# Editing a nanobody against a Planctomycetota acylphosphatase

The surface this nanobody covered on its target, an acylphosphatase from Planctomycetota, had three main features: a glycine-rich loop, a stretch of charged and polar side chains, and a helix near the C-terminus bearing two tryptophans and a methionine.

Target sequence: MSETHPQSECQRVVVFYAGTVQGVGFRATTKRIAKNHAVTGWVRNEDDGRVQLQTQGNTQAVDGFLGEIASTLAHRIETMTKQAAPVQQDESDFSIQRKLWMQKWSN

Starting nanobody: QVQLQESGGGLVQAGGSLRLSCAASGSISSLLAMGWYRQAPGKQRELVAVIFGGRTHYADSVKGRFTISRDNAKNTVYLQMDSLRPEDTAVYYCNAESRDELGDDYWGQGTQVTVSS

Modelled complex:
């Protein structure tokens, strides 16, 4: 049987959300929603006021995840952009990440 | 919940000084880091200064002119702004990061700083 289909369907996306998206529970809500989907990745507040999401999994899982985010947080999201990105090795969970400058200081 | 209230903004001539304050109230033990961002008309918001633990960081454009400090007894973060320039004109926002990863960060409503030549 074919074992190549799951890896050929794995994708990673980079999504930016703009709107009233920081300080409103967006990251926590996204992490909660991620529990319902077979995805990994992270969500982070950006210094420019946007929220960045990176997530990967098979196409159905990623599309379902993004769809539930959109329906749950529609009243907060003014614009959304999505771009493909290379799949990350060894990513096993979905997390909330700190802003980039905090990550640099934690190391 | 945490509320952040900025004060100290205003109009000042170039070369002058202002001191911004950001008072935190509510569940303040949950705060990890505090800082200042600014947004000039038609520009994206940008980081100005942050204080995290005992460390501080400044944007290159303000380094040597601005000083961030924290008074833990008053739960207040200050931004001392010296040698102000017209390009420092912006709305300045206080921000606090939650210690709880499931919590969100917090933003104040902003205080206007206008530097006239």
């Amino acid at each position: 049987m074919s074992e190549t289909h799951p890896q050929s369907e794995c994708q990673r996306v980079v999504v930016f959300y703009a709107g009233t998206v920081q300080g409103v529970g967006f990251r926590a809500t996204t992490k909660r929603i991620a529990k319902n989907h077979a995805v990994t990745g992270w969500v982070r507040n950006e210094d420019d006021g946007r929220v960045q999401l990176q997530t990967q999994g098979n196409t159905q899982a990623v599309d379902g995840f993004l769809g539930e985010i959109a329906s749950t947080l529609a009243h907060r999201i003014e614009t959304m952009t999505k771009q493909a990105a290379p799949v990350q090795q060894d990513e096993s969970d979905f997390s909330i990440q700190r802003k980039l400058w905090m990550q640099k200081w934690s190391n | 919940q945490v509320q952040l209230q900025e004060s100290g903004g205003g109009l000042v001539q170039a070369g002058g000084s202002l001191r911004l304050s950001c008072a935190a109230s509510g569940s303040i033990s949950s705060l990890l880091a505090m800082g200042w961002y600014r947004q000039a008309p038609g520009k994206q918001r940008e980081l100005v200064a942050v204080i995290f633990g005992g460390r501080t960081h400044y944007a290159d454009s303000v380094k040597g002119r601005f000083t961030i400090s924290r008074d833990n007894a008053k739960n207040t973060v200050y931004l001392q702004m010296d040698s102000l320039r017209p390009e420092d004109t912006a709305v300045y926002y206080c921000n606090a990061e939650s210690r709880d990863e499931l919590g969100d960060d917090y933003w104040g409503q902003g205080t206007q700083v206008t530097v006239s030549s």

Numbering runs sequentially along each chain rather than by an antibody scheme. All structures and changes in binding described here were computed, not measured.

At the start, the nanobody's CDR2 and nearby residues covered the helix at target W101, M102 and W105. CDR3 ran past target R98 and K99 to the G23–G25 loop, while the framework met target D47 and D48. Each variant was built on the best design so far, called the working design, and compared with it.

## 1. T56N

With T56N in CDR2, predicted binding was stronger. The threonine had only grazed target W105, and the asparagine made no lasting contact with the target, so the contacts did not explain the gain. T56N entered the working design.

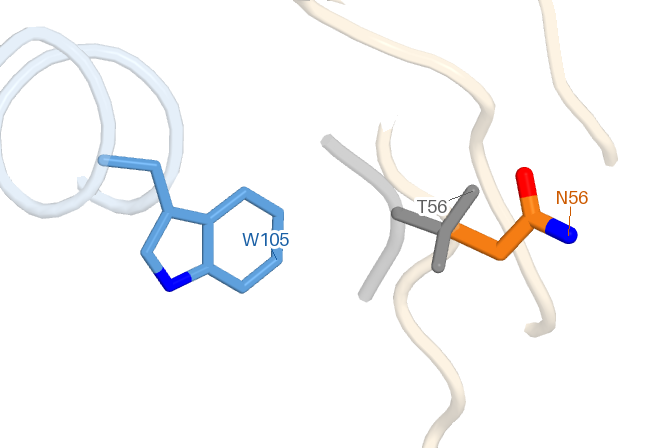
T56N near target W105, with the old side chain in gray, the new one in orange and the target in blue. Each close-up shows one of several predicted models, with close polar atoms joined by dashes; a bond that most other predictions lack is treated as absent in the text.

## 2. H57Y

H57Y, also in CDR2, was predicted to impair binding. Histidine and tyrosine both rested against target W105. The larger ring may have fitted less comfortably, but the contacts showed no clear cause. The histidine stayed.

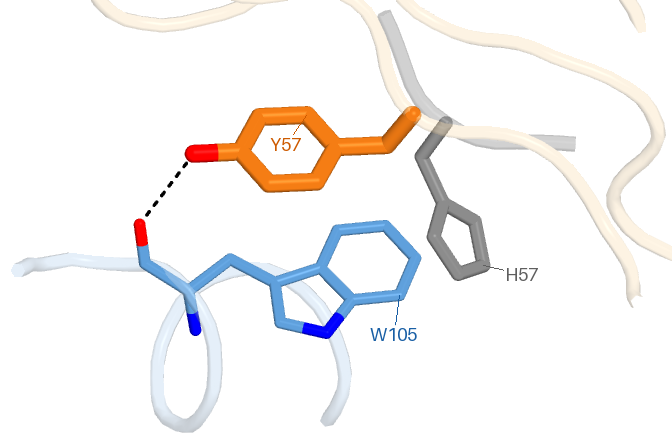
H57Y beside target W105.

## 3. V50I

V50I made the modelled interface deteriorate sharply. This CDR2 valine had touched both target tryptophans, W101 and W105, whereas isoleucine reached only W101. The two side chains differ by a single methylene group, which suggested a snug site where hydrophobic character alone was not enough.

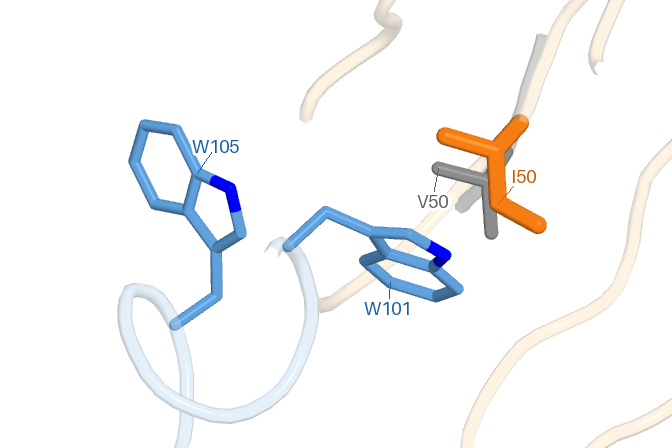
V50I with target W101 and W105.

## 4. H57Y + D104E

H57Y + D104E gave weaker predicted binding. Tyrosine again lay against target W105. In CDR3, the longer glutamate still touched target G23 but gave up the aspartate's contact with V24 and its hydrogen bond to the G25 backbone.

Elsewhere, binder G103 gained a backbone hydrogen bond to target R27, while binder F52 and W107 lost contact with target W105 and Q22, respectively. Since H57Y was already unfavorable alone, the glutamate's share was unclear.

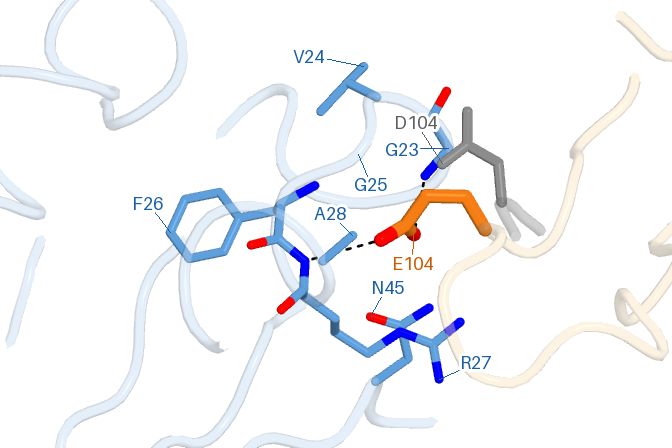
D104E with target G23–A28 and N45.

## 5. D100A + D105F

The CDR3 pair D100A + D105F was much less likely to bind, by the model. Binder D100 had only brushed target R98, but binder D105 had formed a hydrogen bond with target N45 and a salt bridge with K99. No reliable pose emerged. Losing those polar bonds was a plausible cause, though the edits were not separated here.

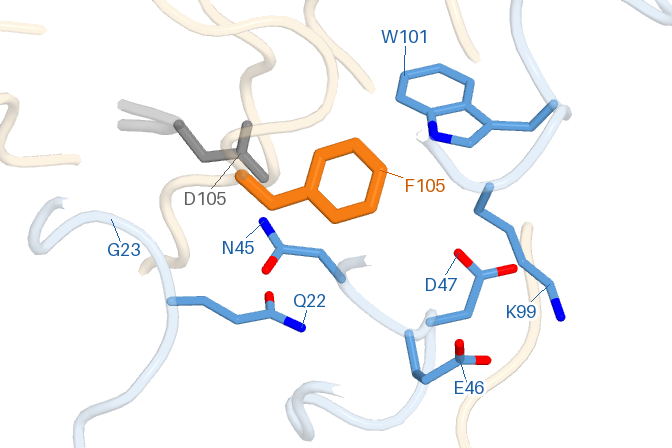
D105F amid target Q22, N45, D47, K99 and W101.

## 6. A33P + F52Y

A33P + F52Y was predicted to be very harmful. Binder A33, in CDR1, had lain at the edge of target W101, while binder F52, in CDR2, had spanned target W101, M102 and W105. The model could not place this variant with confidence. Proline restricts the backbone and tyrosine adds a polar hydroxyl, and either could have disturbed the fit.

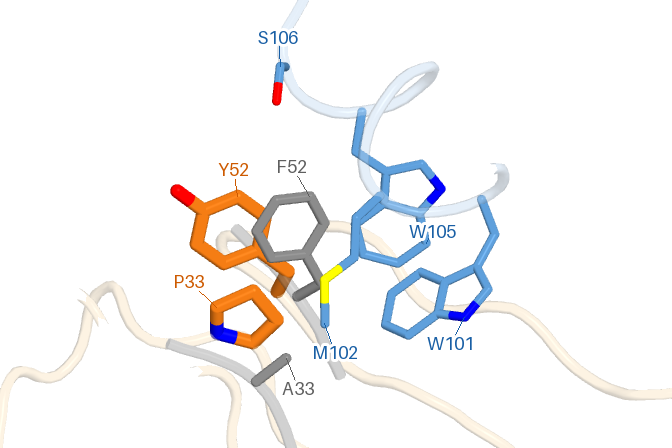
F52Y and A33P near target W101, M102, W105 and S106.

## 7. H57I + E97K

Predicted binding was far weaker with H57I + E97K. Binder H57 had leaned on target W105, and E97, in CDR3, had formed salt bridges with target R98 and K99 and touched M102. No dependable complex was obtained. A lysine facing two positive side chains would be expected to repel them, although losing the histidine ring may also have mattered.

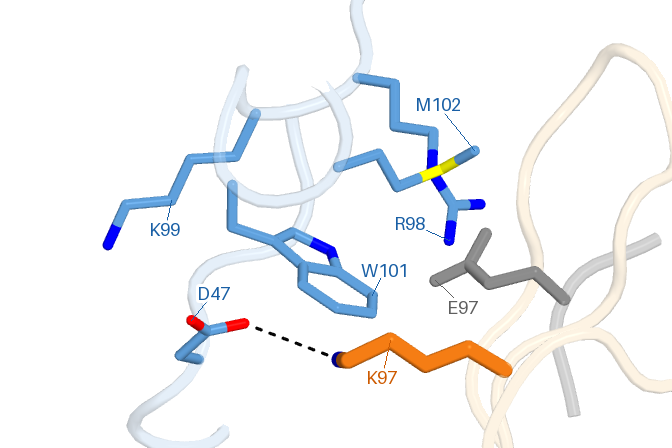
E97K with target D47, R98, K99, W101 and M102.

## 8. L32I + F52L

With L32I + F52L, the modelled interface deteriorated. The CDR1 isoleucine preserved the leucine's contact with target M102. At binder position 52, leucine still met target M102 and W105 but lost W101, perhaps because it offered less surface than the ring. Neither edit was tested alone.

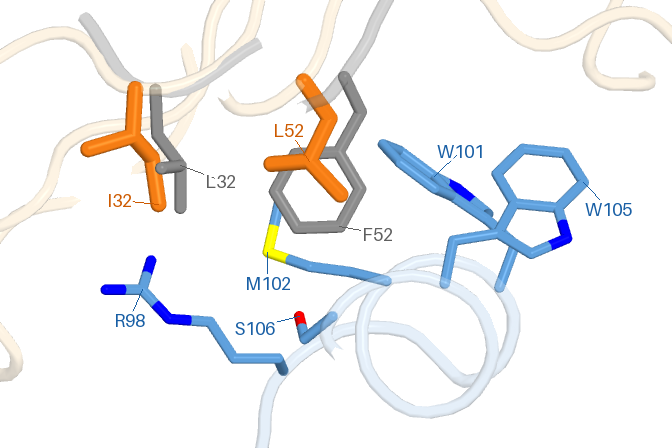
F52L and L32I with target R98, W101, M102 and W105.

## 9. V50M + E97F

V50M + E97F was predicted to impair binding severely. Methionine, like isoleucine before it, held target W101 but lost W105. Phenylalanine at binder position 97 kept the contact with target M102 but could not form the salt bridges to R98 and K99.

Binder S98 and R99 also lost their backbone hydrogen bonds to target R98, and binder Q44 lost touch with target D48. New hydrogen bonds from binder residues 103–105 to target R27, N45 and G23 apparently did not compensate.

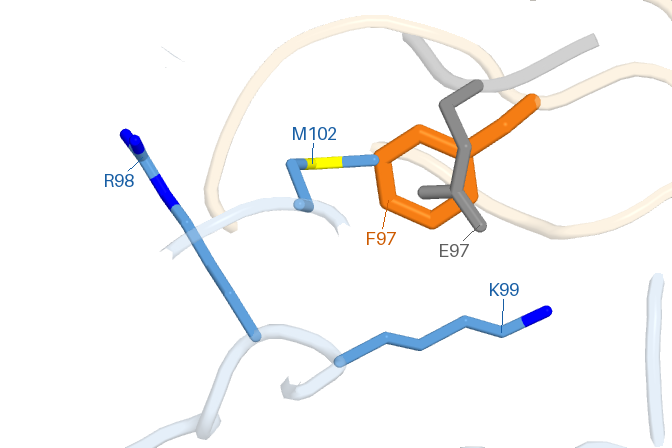
E97F beside target R98, K99 and M102.

## 10. F52N

F52N alone was less likely to bind, by the model. Of the phenylalanine's three partners, target W101, M102 and W105, asparagine retained only W105, although binder A33 moved into contact with target W101. A small polar amide was probably a poor substitute for a nonpolar ring on this greasy surface.

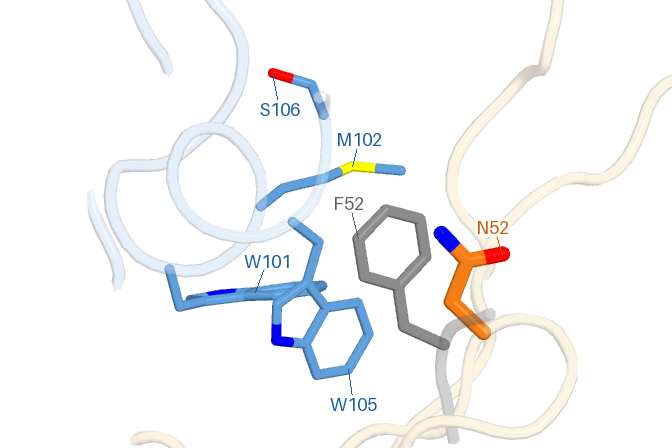
F52N facing target W101, M102, W105 and S106.

## 11. E101W + L102G

E101W + L102G, both in CDR3, was predicted to be harmful. The original residues had only skimmed the target, around A28, K31, I96 and R98. The new tryptophan settled against target R98, the glycine stayed at the fringe of A28 and I96, and binder F52 picked up target S106. These contacts did not account for the decline, though glycine may have loosened the loop.

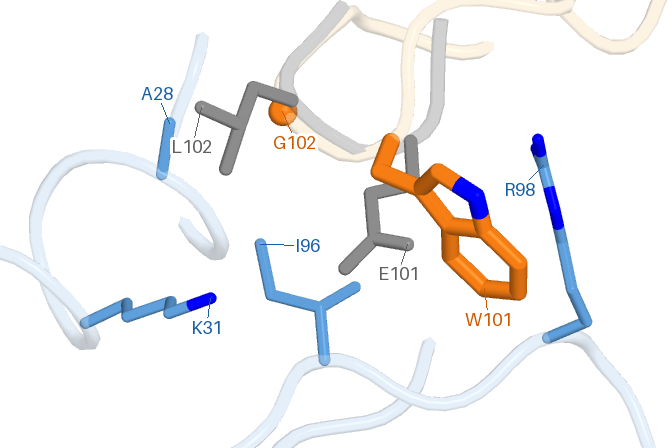
E101W and L102G near target A28, K31, I96 and R98.

## 12. L32K + E101I

L32K + E101I left predicted binding much weaker. Binder L32 had made a hydrophobic contact with target M102, while binder E101 had been peripheral. The new pose was too uncertain to interpret. Both edits made the binder more positive near target R98, so charge may have contributed.

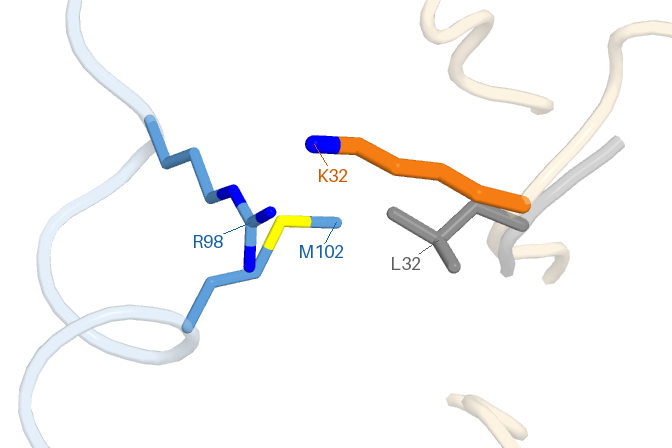
L32K near target R98 and M102.

## 13. F52T + D104V

The modelled interface deteriorated greatly with F52T + D104V. Threonine, like asparagine, kept only target W105 among the helix contacts. Valine lost the aspartate's hold on target G23–G25 and merely brushed R27. Binder E97 also lost its salt bridge to target K99. Binder L32 gained target R98 and G103 bonded to target R27, but two separate parts of the interface had thinned.

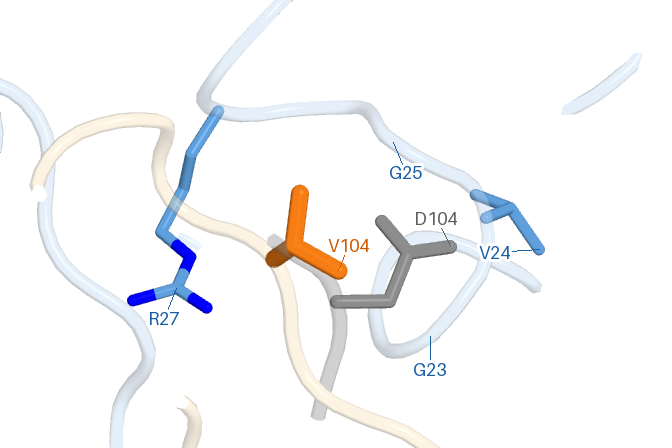
D104V with target G23, V24, G25 and R27.

## 14. D105H

D105H, a single CDR3 edit, was predicted to be very harmful. The aspartate had bonded to target N45 and paired with K99, and with histidine the model found no convincing pose. Histidine can form hydrogen bonds but is bulkier and usually neutral. Together with the earlier phenylalanine variant, this pointed to a need for a compact negative side chain.

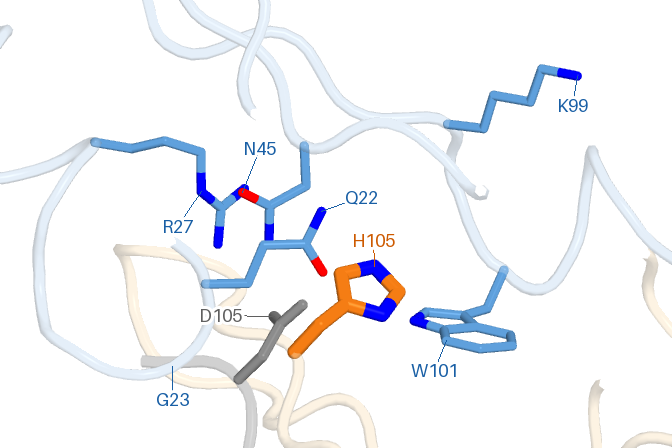
D105H among target G23, R27, N45, K99 and W101.

## 15. F52Y + R99W

F52Y + R99W was far less likely to bind, by the model. Tyrosine touched target M102 but neither target tryptophan. In CDR3, the new tryptophan kept the arginine's backbone hydrogen bond to target R98. Binder E97 lost its salt bridge to target K99, while binder residues 103–105 gained bonds to target R27, N45 and G23. Both variants containing F52Y had now fared very poorly, although neither isolated it.

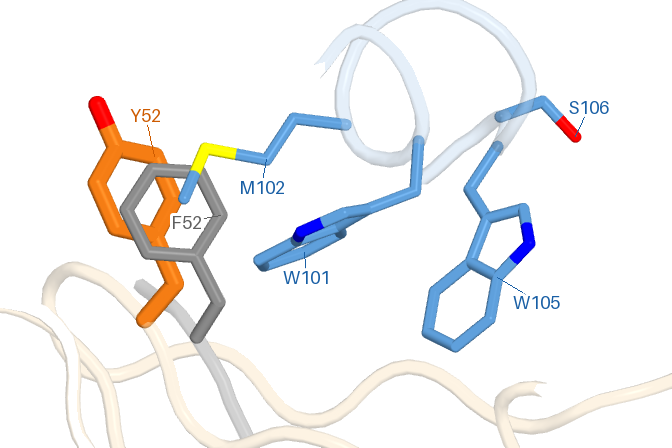
F52Y with target W101, M102, W105 and S106.

## 16. S98H + G103Y

S98H + G103Y, both in CDR3, was predicted to improve binding. Histidine preserved the serine's backbone hydrogen bond to target R98. Tyrosine formed one to target R27, which the glycine had only grazed. Binder F52 also reached target S106, and D104 bonded to target N45.

Each of these gains had also appeared in unsuccessful variants, but here the existing contacts survived. The new side chains may have helped by steadying the loop, though neither could be credited alone. Both edits joined T56N in the working design.

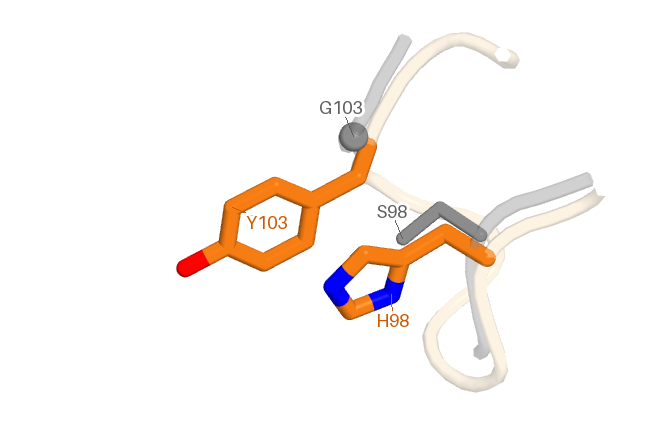
S98H and G103Y, with no target residue close enough to be drawn.

## 17. D104W

With D104W, predicted binding was weaker. In the working design, this aspartate had accepted hydrogen bonds from the backbone of target G23, V24 and G25, bonded to N45 and formed a salt bridge with R27. Tryptophan lay across the same loop without those bonds. Binder Y103 also lost its bond to target R27, and binder D105 its salt bridge to target K99. Bulk seemingly could not replace a well-placed carboxylate.

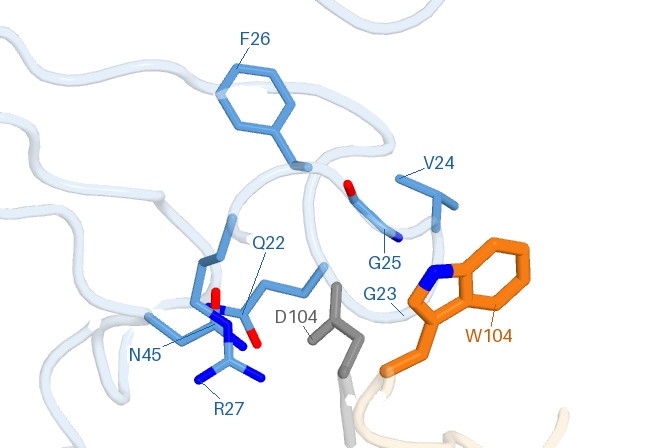
D104W against target Q22–R27 and N45.

## What this target wants

The best design came from variant 16 and carried T56N + S98H + G103Y. Its predicted binding was much stronger than that of the starting nanobody, and its modelled interface was moderately confident.

Final nanobody: QVQLQESGGGLVQAGGSLRLSCAASGSISSLLAMGWYRQAPGKQRELVAVIFGGRNHYADSVKGRFTISRDNAKNTVYLQMDSLRPEDTAVYYCNAEHRDELYDDYWGQGTQVTVSS

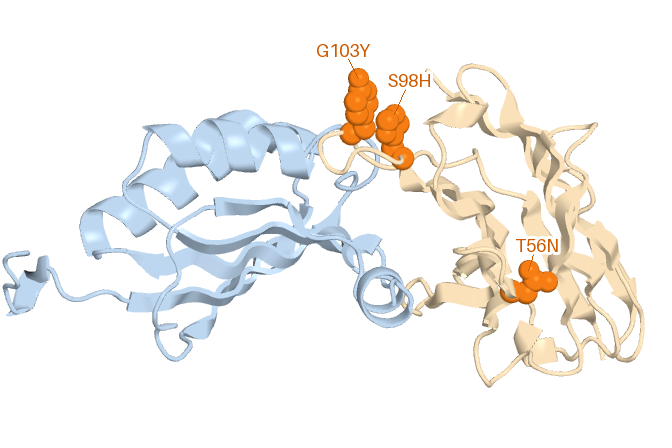
The final complex, with the target in pale blue, the binder in pale orange and side chains that differ from the start as orange spheres.

Over the target's W101, M102 and W105, the predictions favored a closely fitted, mostly nonpolar cover: valine at binder position 50, phenylalanine at 52 and histidine at 57, with leucine retained at 32. Framework residues Y37, Q44, R45 and L47 added contacts around target D47, D48 and W101 but were never varied.

In CDR3, the predictions favored acidic side chains: aspartate at 104 for the target's glycine-rich loop and R27, aspartate at 105 for target N45 and K99, and, on evidence from paired edits only, glutamate at 97 for target R98 and K99. Binder positions 98, 99 and 103 bonded through their backbones, and 98 and 103 accepted larger side chains together.

The predictions argued against enlarging binder positions 50 or 57, trading the ring at 52 for something small or polar, and removing the CDR3 carboxylates that met the target's basic residues.